# What Makes an Antibody Fit a Phage Tail Fibre Protein: A Guided Walk Through Mutants

The target is the bacteriophage lambda Stf side tail fibre-repeat-2 protein from an uncultured Caudovirales phage; the sequence shown may be only one domain of it.

Target sequence: MATGFPAATGDVLTANMFNGLITFTVGSDKTDDYTVVLTDQYQTLIPMNKATAVAFKIPTDASVAFPVGTAITILNKGAGVCTISAVTSGTTTVLSAGAVAASPTLAQYKSAVAIKTAVNQWYIVGAIA

Starting antibody Fv, with heavy chain (HC) and light chain (LC) each numbered sequentially: VH: EVQLQQSGPELVQPGASVKISCKTSGYDFTGFFMHWVKQSHGKSLEWIGGIFPGDDLISYKQSFKDKATLTVDKSSSTAYMELNSLTSEDSAVYYCATQGFHYWGQGTLVTVSA VL: DILLTQSPAILSVSPGERVSFSCRASQSVSYILHWFQQRINGSPRLLIEYAKDLLSGIPSRFSGSGSGTDFTLTINSVESEDIADYYCQQNGKTPLTFGSGTKLEIK

The two are predicted to dock like this:
Amino acid sequence: MATGFPAATGDVLTANMFNGLITFTVGSDKTDDYTVVLTDQYQTLIPMNKATAVAFKIPTDASVAFPVGTAITILNKGAGVCTISAVTSGTTTVLSAGAVAASPTLAQYKSAVAIKTAVNQWYIVGAIA
Amino acid sequence: EVQLQQSGPELVQPGASVKISCKTSGYDFTGFFMHWVKQSHGKSLEWIGGIFPGDDLISYKQSFKDKATLTVDKSSSTAYMELNSLTSEDSAVYYCATQGFHYWGQGTLVTVSA
Amino acid sequence: DILLTQSPAILSVSPGERVSFSCRASQSVSYILHWFQQRINGSPRLLIEYAKDLLSGIPSRFSGSGSGTDFTLTINSVESEDIADYYCQQNGKTPLTFGSGTKLEIK
């Protein structure tokens, strides 16, 4: 979660909050399947670290209401290939360059950004296969 | 309720073209890929390609790249597949499918010659 | 292209028996493996997505397991309405591919 976020009406903008807009908050390593939560929208890098295959999951808007424009960075540290997929494929569309409808994957030490572009629509951009 | 209604059966001559329609209702047509799948009699399913109407993004299986043309009409929420230069090997049932293959059309039988 | 090999081609079982369908991928597809049922004269119907996630409205007697290259669909207690062809599909890599299919028959 980015430093000092979420902000509330009437909060004082501190230097720490302002500086937090320009750097990632590095999350804890995920050692099993992970579904992003709302606080991950605040400039968070999510490290995946499992020795075998692992899922990085994107929930429906009804479950977690990310605003359009949300960007979440994914880094696979683990030896297991990380698959980026929707929790519910009939509701959430996960798109990637060159993969069309295929679910993108991240090999060890590769990274990508999940970008919400519309209601229940996400593009995955980066070193995916 | 999501519905995909395909156009009716086609009996065509070799060398002709056919355009199959897939009219949709009950979901956001521009938010999901529309896939096309071929099933020859007694054979497995074969993915032809997909089109994302929101961005006109299209992907084809290489073997269908010169055989099939995928298009959409957003105003009528209808997807189309045109097959050209038909041969007997193109005789099959063709399906449209969307929302991650959660919903399928009823299939369109294409029979070439005889 | 990722080849999905289903075995056996035909399963013949009695009502109430447990049956398992095998799908083997020529290279790893991680968890991106889906199972479809196709009854005679019908369109394919998605049963399980992402190897193990049962779709809403599908009877709980169906289950899926596996990852990487080896996947299994299981029906705990076969019913007559389960007579159909069963296909696995991967969409982890383009082109998307389907398995050769397994026909389920009831003795």
């Amino acid at each position: 979660m980015a430093t000092g976020f979420p902000a509330a009406t009437g909060d004082v903008l501190t230097a720490n909050m302002f500086n937090g807009l320009i750097t990632f908050t590095v999350g804890s390593d995920k050692t099993d399947d992970y579904t992003v939560v709302l606080t991950d929208q605040y400039q968070t890098l999510i490290p995946m670290n499992k020795a075998t295959a692992v899922a990085f999951k994107i929930p429906t808007d009804a479950s977690v209401a990310f605003p359009v424009g949300t960007a979440i960075t994914i880094l696979n540290k683990g030896a297991g290939v990380c698959t980026i997929s929707a929790v519910t494929s009939g509701t959430t569309t996960v798109l990637s360059a060159g993969a069309v409808a295929a679910s993108p994957t991240l090999a060890q030490y590769k990274s990508a950004v999940a970008i919400k572009t519309a209601v229940n629509q996400w593009y995955i951009v980066g070193a995916i296969a | 309720e999501v519905q995909l209604q395909q156009s009716g059966p086609e009996l065509v001559q070799p060398g002709a073209s056919v355009k199959i329609s897939c009219k949709t209702s009950g979901y956001d047509f521009t938010g999901f890929f529309m896939h096309w799948v071929k099933q020859s009699h007694g054979k497995s399913l074969e993915w032809i390609g997909g089109i994302f109407p929101g961005d006109d993004l299209i992907s084809y299986k290489q073997s269908f790249k010169d055989k099939a043309t995928l298009t959409v009409d957003k105003s009528s929420s209808t997807a189309y597949m045109e097959l050209n230069s038909l041969t007997s090997e193109d005789s099959a049932v063709y399906y449209c499918a969307t929302q991650g293959f959660h919903y399928w059309g009823q299939g369109t039988l294409v029979t070439v010659s005889a | 292209d990722i080849l999905l090999t289903q075995s056996p081609a035909i399963l013949s079982v009695s009502p109430g028996e447990r049956v398992s369908f095998s799908c083997r991928a020529s290279q790893s597809v991680s968890y991106i493996l889906h199972w479809f049922q196709q009854r005679i004269n019908g369109s394919p119907r998605l049963l399980i997505e992402y190897a193990k996630d049962l779709l809403s409205g599908i009877p709980s007697r169906f289950s899926g397991s596996g990852s990487g290259t080896d996947f299994t669909l299981t029906i705990n207690s076969v019913e007559s309405e389960d007579i159909a062809d069963y296909y696995c599909q991967q969409n982890g890599k383009t082109p998307l591919t389907f398995g050769s299919g397994t026909k389920l028959e009831i003795k």

Every structure and every binding outcome below is a computed prediction; none was measured in an assay.

## HC F52L with HC Q99E

Please excuse the basic question, but what does pairing F52L with Q99E in HC do to affinity for the target? The prediction is that it reduces it, so the template stays as it was. In the template, HC Phe52 in CDR-H2 rests against target Leu95 and Gln121, while HC Gln99 in CDR-H3 lies against target Gly90. The mutant has no reliably modelled pose, so its new contacts are unknown. Leucine keeps position 52 greasy but gives up the aromatic ring, and glutamate brings a negative charge to position 99. Because the two mutations arrive together, neither can be singled out for the loss.

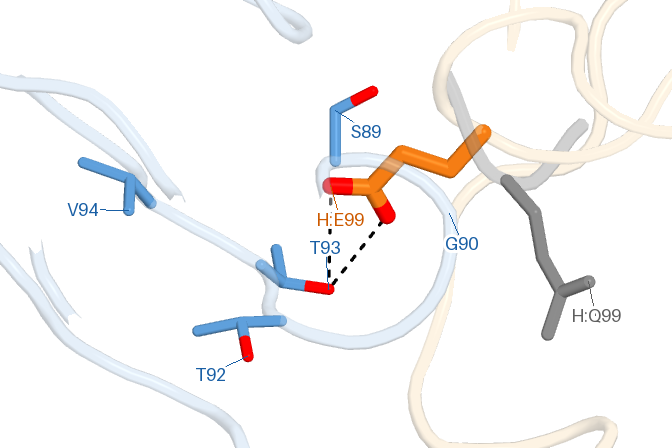
Close-up of HC Q99E near target Ser89 and Gly90, with the old side chain in gray, the new one in orange and the target's residues in blue. The close-ups each come from a single predicted structure, whose polar contacts are dashed; the discussion ignores those that don't recur across predictions.

## LC N91H

Is the LC N91H variant a poorer binder of the target than the template? Yes, it is predicted to be poorer, and the template does not change. LC Asn91 sits in CDR-L3, where its backbone hydrogen-bonds with the backbone of target Ser103. The mutant's placement is too uncertain to say what His91 touches. A side-chain swap does not remove a backbone group, so the known contact does not directly explain the result. Perhaps the larger ring disturbs the loop, but that is only a guess.

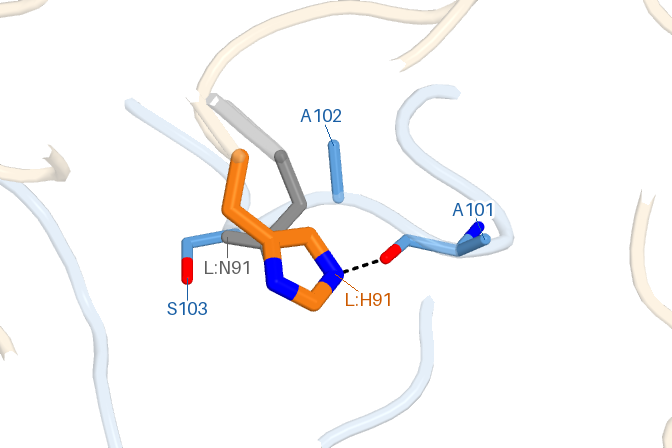
Close-up of LC N91H near target Ala101, Ala102 and Ser103.

## HC F33A

May I ask whether the HC F33A variant binds the target less or more avidly than the template? Less avidly, according to the prediction, so Phe33 stays for now. This CDR-H1 phenylalanine lies against target Leu95, Val100 and Ala101, a nonpolar patch. No dependable pose is available for the mutant. Still, alanine is far smaller than phenylalanine, and a likely reason for the loss is that it can cover much less of that patch.

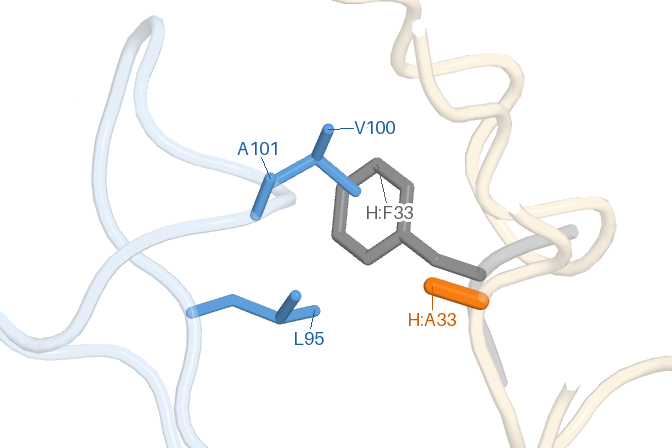
Close-up of HC F33A near target Leu95, Val100 and Ala101.

## HC F33A with LC I32Y

What consequence does combining HC F33A with LC I32Y have for the binding of the antibody to the target? Binding is predicted to become stronger, and both mutations enter the template. HC Ala33 now only grazes target Val100. LC Ile32, in CDR-L1, lies against target Thr83 and Ser103; Tyr32 keeps both neighbours, adds Pro104 and Thr105, and hydrogen-bonds to the backbone of Ile84 and Pro104.

Other contacts shift too: HC Leu57 reaches Gly98, LC Tyr31 reaches Val54, and LC Lys52 forms a salt bridge with Asp33, while LC Leu96 loses its contact with Ala102. Since F33A on its own is predicted to weaken the same template, I32Y is what turns the result around. The inferred reason is that tyrosine combines a broad ring with a polar hydroxyl, which isoleucine lacks.

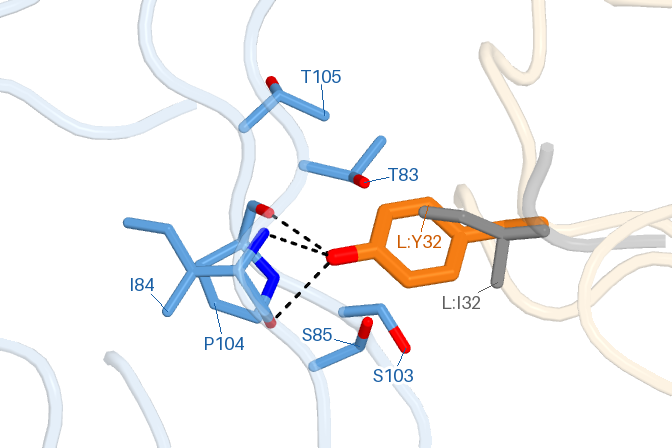
Close-up of LC I32Y near target Thr83, Ile84, Ser103, Pro104 and Thr105.

## LC E49M with LC L96I

True or false: pairing E49M with L96I in LC strengthens binding to the target. False; binding is predicted to get much weaker, and the template is kept. LC Glu49, a framework residue, hydrogen-bonds to target Ser89, and LC Leu96 in CDR-L3 touches target Ala101. The mutant's pose cannot be trusted, so neither replacement can be followed. Methionine's side chain is a poor stand-in for glutamate's in hydrogen bonding, which may account for part of the drop, but the pair does not show how much belongs to each mutation.

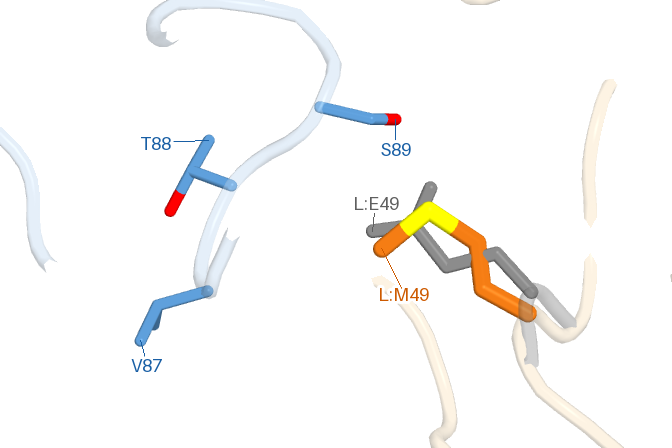
Close-up of LC E49M, laid onto the earlier design's pose, near target Val87, Thr88 and Ser89.

## HC S59D

Is binding to the target worse or better with HC S59D? Better, by prediction, and Asp59 joins the template. Position 59 lies in CDR-H2. Serine touches target Val100 there, and aspartate touches the same residue with no new partner. The listed contacts therefore do not explain the gain. Aspartate does add a negative charge, but no target residue is seen pairing with it.

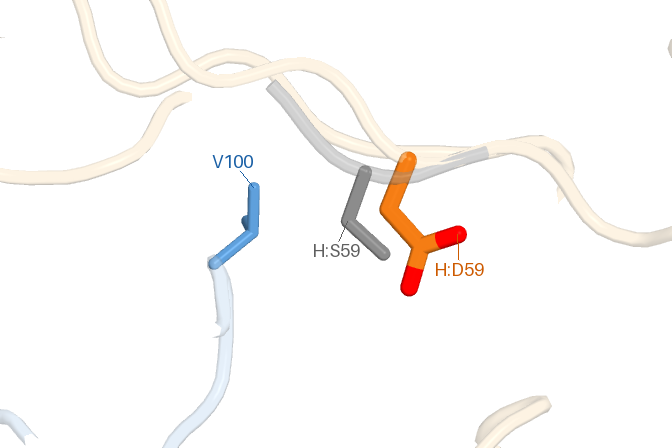
Close-up of HC S59D near target Val100.

## LC Y32Q

Please excuse another basic question, but what does LC Y32Q do to affinity for the target? It is expected to reduce it severely, so Tyr32 remains in the template. That tyrosine lies against target Thr83, Ser103, Pro104 and Thr105 and hydrogen-bonds to the backbone of Ile84 and Pro104. Where Gln32 would settle is not clear from the model. Glutamine is polar and can hydrogen-bond, but it has no aromatic ring, so lost ring contact is a reasonable inference for the drop.

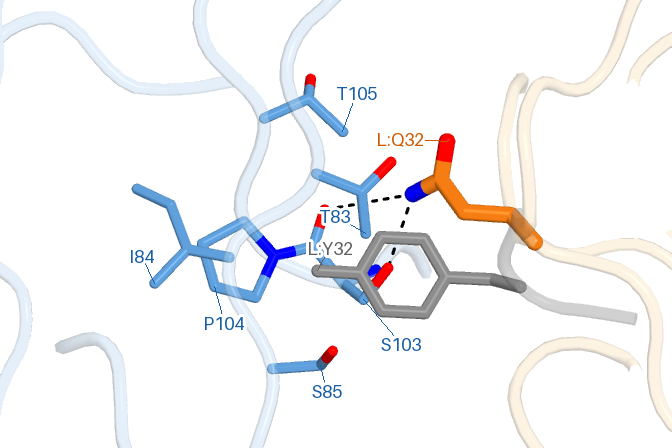
Close-up of LC Y32Q near target Thr83, Ile84, Ser103, Pro104 and Thr105.

## LC D53N

Is the LC D53N variant a poorer binder of the target than the template? Yes, it is predicted to be a far poorer one, and Asp53 stays. In CDR-L2, this aspartate forms a salt bridge with target Lys57. Asparagine is nearly the same size but carries no charge. The mutant has no firm pose, yet the chemistry offers a simple inference: without the negative charge, there is no salt bridge to the lysine.

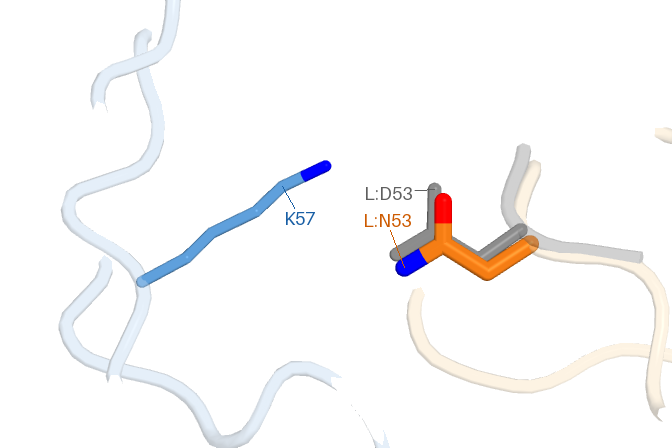
Close-up of LC D53N near target Lys57.

## HC I58L with LC G92H

Does the variant joining HC I58L with LC G92H bind the target less or more avidly than the template? Much more avidly, by prediction, and both mutations are carried forward. HC position 58, in CDR-H2, makes only slight contact with target Val100 as either isoleucine or leucine. LC position 92, in CDR-L3, changes more visibly. Gly92 just brushes target Ser103, whereas His92 makes a backbone-to-backbone hydrogen bond with Ser103, another from its side chain to that residue's backbone, and contact with Thr105.

Nearby, LC Asn91 shows a backbone hydrogen bond with Ser103, and LC Thr94 meets Ala102. Glycine has no side chain to offer, so the new histidine contacts plausibly help. Even so, the two mutations are never tested apart, and the credit stays shared.

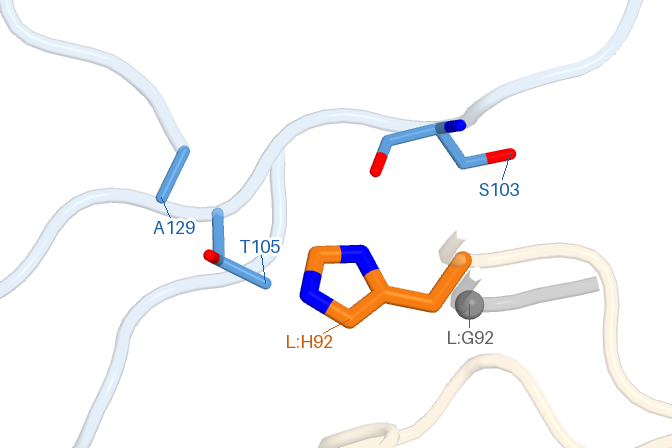
Close-up of LC G92H near target Ser103 and Thr105.

## HC G50L

What consequence does HC G50L have for the binding of the antibody to the target? Binding is predicted to become much weaker, so Gly50 stays in the template. This CDR-H2 glycine makes only a light contact with target Val100. The leucine mutant gives no trustworthy pose. Leucine is much bulkier than glycine, and the likely inference is that this position has little room for a side chain, even a nonpolar one beside a nonpolar neighbour.

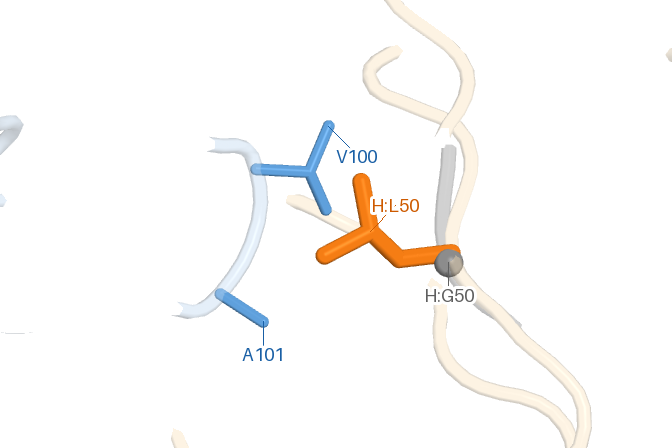
Close-up of HC G50L, laid onto the earlier design's pose, near target Val100 and Ala101.

## HC D59F with LC K93F

True or false: combining HC D59F with LC K93F strengthens binding to the target. False; the prediction is a large loss, and the template keeps both original residues. HC Asp59 makes slight contact with target Val100, and LC Lys93, in CDR-L3, lightly touches Ala102 and Ala129. The model does not settle where the two phenylalanines go. Each mutation swaps a charged side chain for a bulky aromatic one, which may suit neither site, but the pair cannot show which swap does the damage.

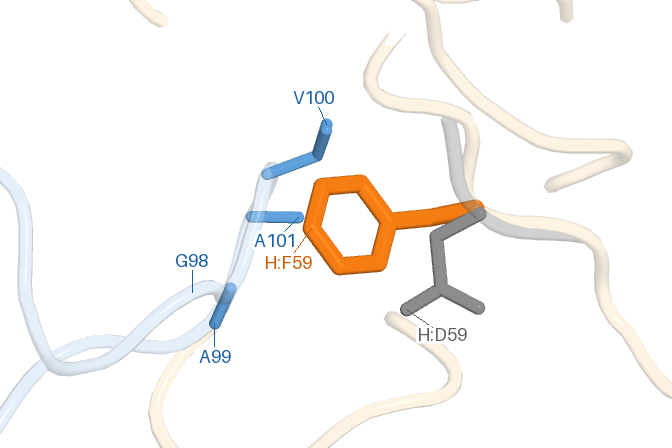
Close-up of HC D59F, laid onto the earlier design's pose, near target Gly98, Ala99, Val100 and Ala101.

## LC S30H

Is binding to the target worse or better with LC S30H? Better, the prediction says, and His30 enters the template. In CDR-L1, Ser30 has only glancing contact with target Val81, Thr83 and Thr105. His30 settles more fully against Val81 and Thr105. Elsewhere, LC Thr94 loses its contacts with Ala101 and Ala102, so the gain comes despite a small cost. The larger histidine ring probably covers more of the target than serine can.

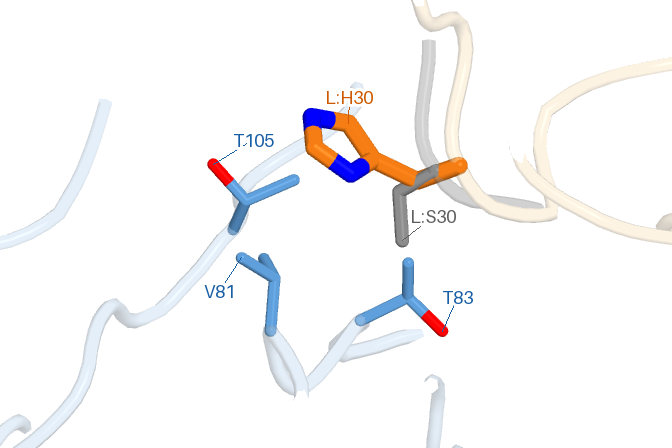
Close-up of LC S30H near target Val81, Thr83 and Thr105.

## LC E49Q

What, then, does LC E49Q do to affinity for the target? It is predicted to reduce it greatly, and Glu49 is retained. In the template, Glu49 hydrogen-bonds to target Thr88 and Ser89 and to the backbone of Ser89. Gln49 keeps a hydrogen bond to Ser89 and gains one to the backbone of Val87, but loses the others.

HC His35 and LC Thr94 each pick up contact with Ala101, while HC Leu57 lets go of Gly98. Glutamine is close to glutamate in size but neutral, so the negative charge itself seems to matter here.

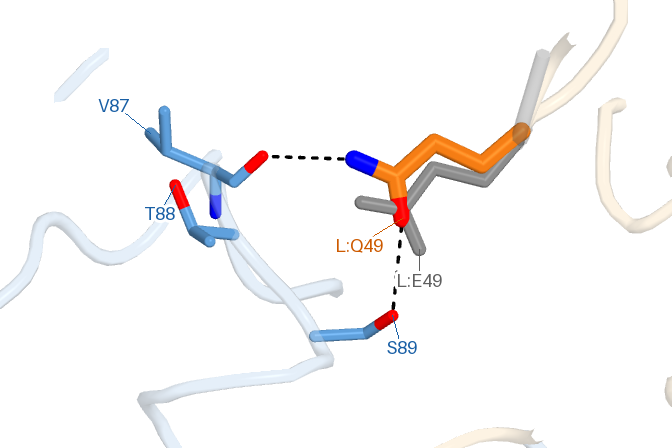
Close-up of LC E49Q near target Val87, Thr88 and Ser89.

## HC F52I with LC E49T

Is the variant combining HC F52I with LC E49T a poorer binder of the target than the template? Yes, a much poorer one by prediction, and neither mutation is kept. HC Phe52 lies against target Leu95; Ile52 meets Val100 instead. LC Glu49 loses its hydrogen bonds to Thr88 and Ser89, leaving Thr49 with a faint touch on Ser89.

HC His102 gains contact with Ser89, but HC Leu57 loses Gly98 and HC Gln99 loses its hydrogen bond to the backbone of Gly90. Threonine is shorter than glutamate and uncharged, a plausible source of harm, though the share due to F52I is unknown.

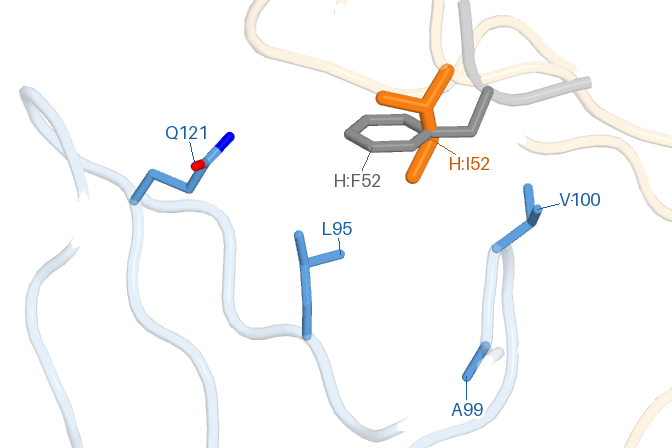
Close-up of HC F52I near target Leu95, Val100 and Gln121.

## LC Y32I

Does the LC Y32I variant bind the target less or more avidly than the template? Far less avidly, by prediction, so Tyr32 holds its place. Ile32 still touches target Thr83 and Ser103, but the contacts with Pro104 and Thr105 and the hydrogen bonds to the backbone of Ile84 and Pro104 disappear.

HC Leu57 also loses Gly98, LC Tyr50 loses Ser89, and LC Asn91 loses its backbone hydrogen bond to Ser103. Isoleucine is nonpolar and has neither ring nor hydroxyl, which fits the loss.

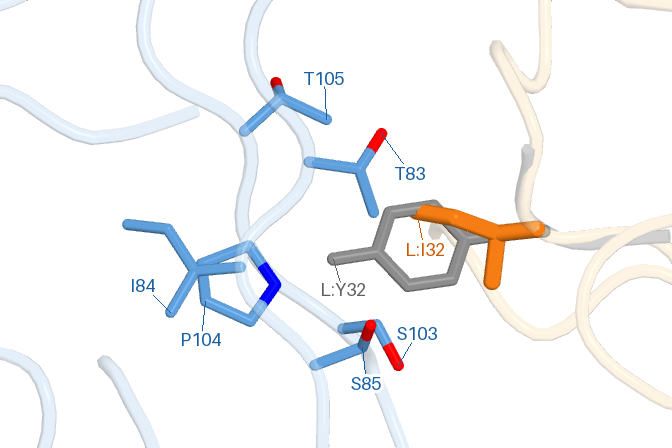
Close-up of LC Y32I near target Thr83, Ile84, Ser103, Pro104 and Thr105.

## HC F32H with HC G50F

What consequence does pairing F32H with G50F in HC have for the binding of the antibody to the target? Binding is predicted to become much weaker, and the template stands. HC Phe32, in CDR-H1, lies against target Gly90 and Thr91; His32 has only marginal contact with them and Thr93. Phe50 gains contact with Val100 and Ala101, where Gly50 barely reaches Val100.

Against that gain, HC Leu57 loses Gly98, HC Asp59 loses Val100, and LC Glu49 loses its hydrogen bond to the backbone of Ser89. Bulk at position 50 may again be the problem, but the pairing leaves this open.

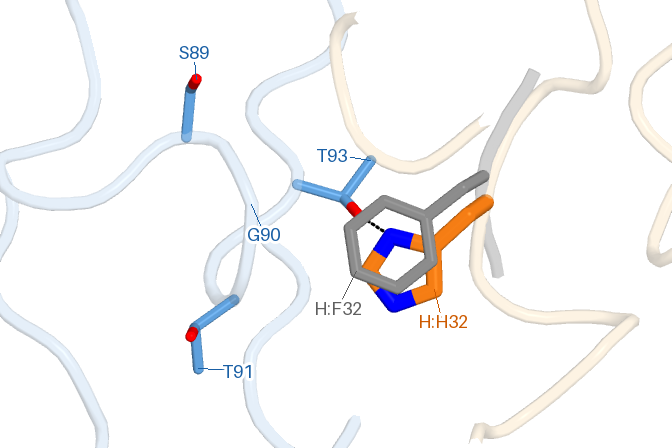
Close-up of HC F32H near target Ser89, Gly90, Thr91 and Thr93.

## The best design and what this target wants

The best design overall carries F33A, I58L and S59D in HC and S30H, I32Y and G92H in LC. It is predicted to bind far better than the start.

Final design: VH: EVQLQQSGPELVQPGASVKISCKTSGYDFTGFAMHWVKQSHGKSLEWIGGIFPGDDLLDYKQSFKDKATLTVDKSSSTAYMELNSLTSEDSAVYYCATQGFHYWGQGTLVTVSA VL: DILLTQSPAILSVSPGERVSFSCRASQSVHYYLHWFQQRINGSPRLLIEYAKDLLSGIPSRFSGSGSGTDFTLTINSVESEDIADYYCQQNHKTPLTFGSGTKLEIK

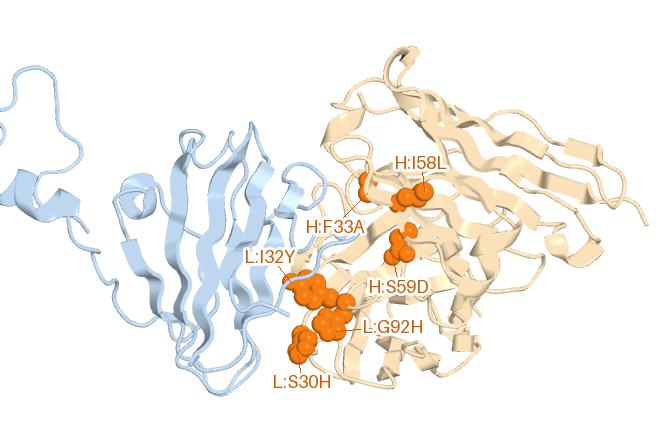
The whole final complex, with the target in pale blue, the antibody in pale orange and the side chains that differ from the start as orange spheres.

The predictions favor a light chain that does much of the work. Position 32 wants tyrosine: both glutamine and isoleucine are predicted to cost a great deal there, which points to ring and hydroxyl together. Position 30 favors histidine over serine. Positions 49 and 53 want a negative charge, facing target Thr88 and Ser89 in one case and Lys57 in the other; even their close neutral relatives, glutamine and asparagine, are predicted to fail badly. Asn91 is best left alone, and His92 looks useful beside Ser103, though its benefit is never separated from that of HC I58L.

On the heavy chain, position 50 should stay glycine. Leucine alone is predicted to be very harmful, and phenylalanine fares no better in a pair. Aspartate is favored at position 59, for reasons the contacts do not reveal. Phe32 and Phe52 are sensibly kept as aromatic cover for Gly90, Thr91 and Leu95, but their replacements are tested only alongside other mutations. Position 33 calls for care: alanine is predicted to hurt the starting design, yet it is carried along with the helpful LC Tyr32, and restoring phenylalanine is never tried.

The main things to avoid, then, are neutralizing the light chain's acidic residues, trading Tyr32 for a side chain without a ring, and adding bulk at HC Gly50.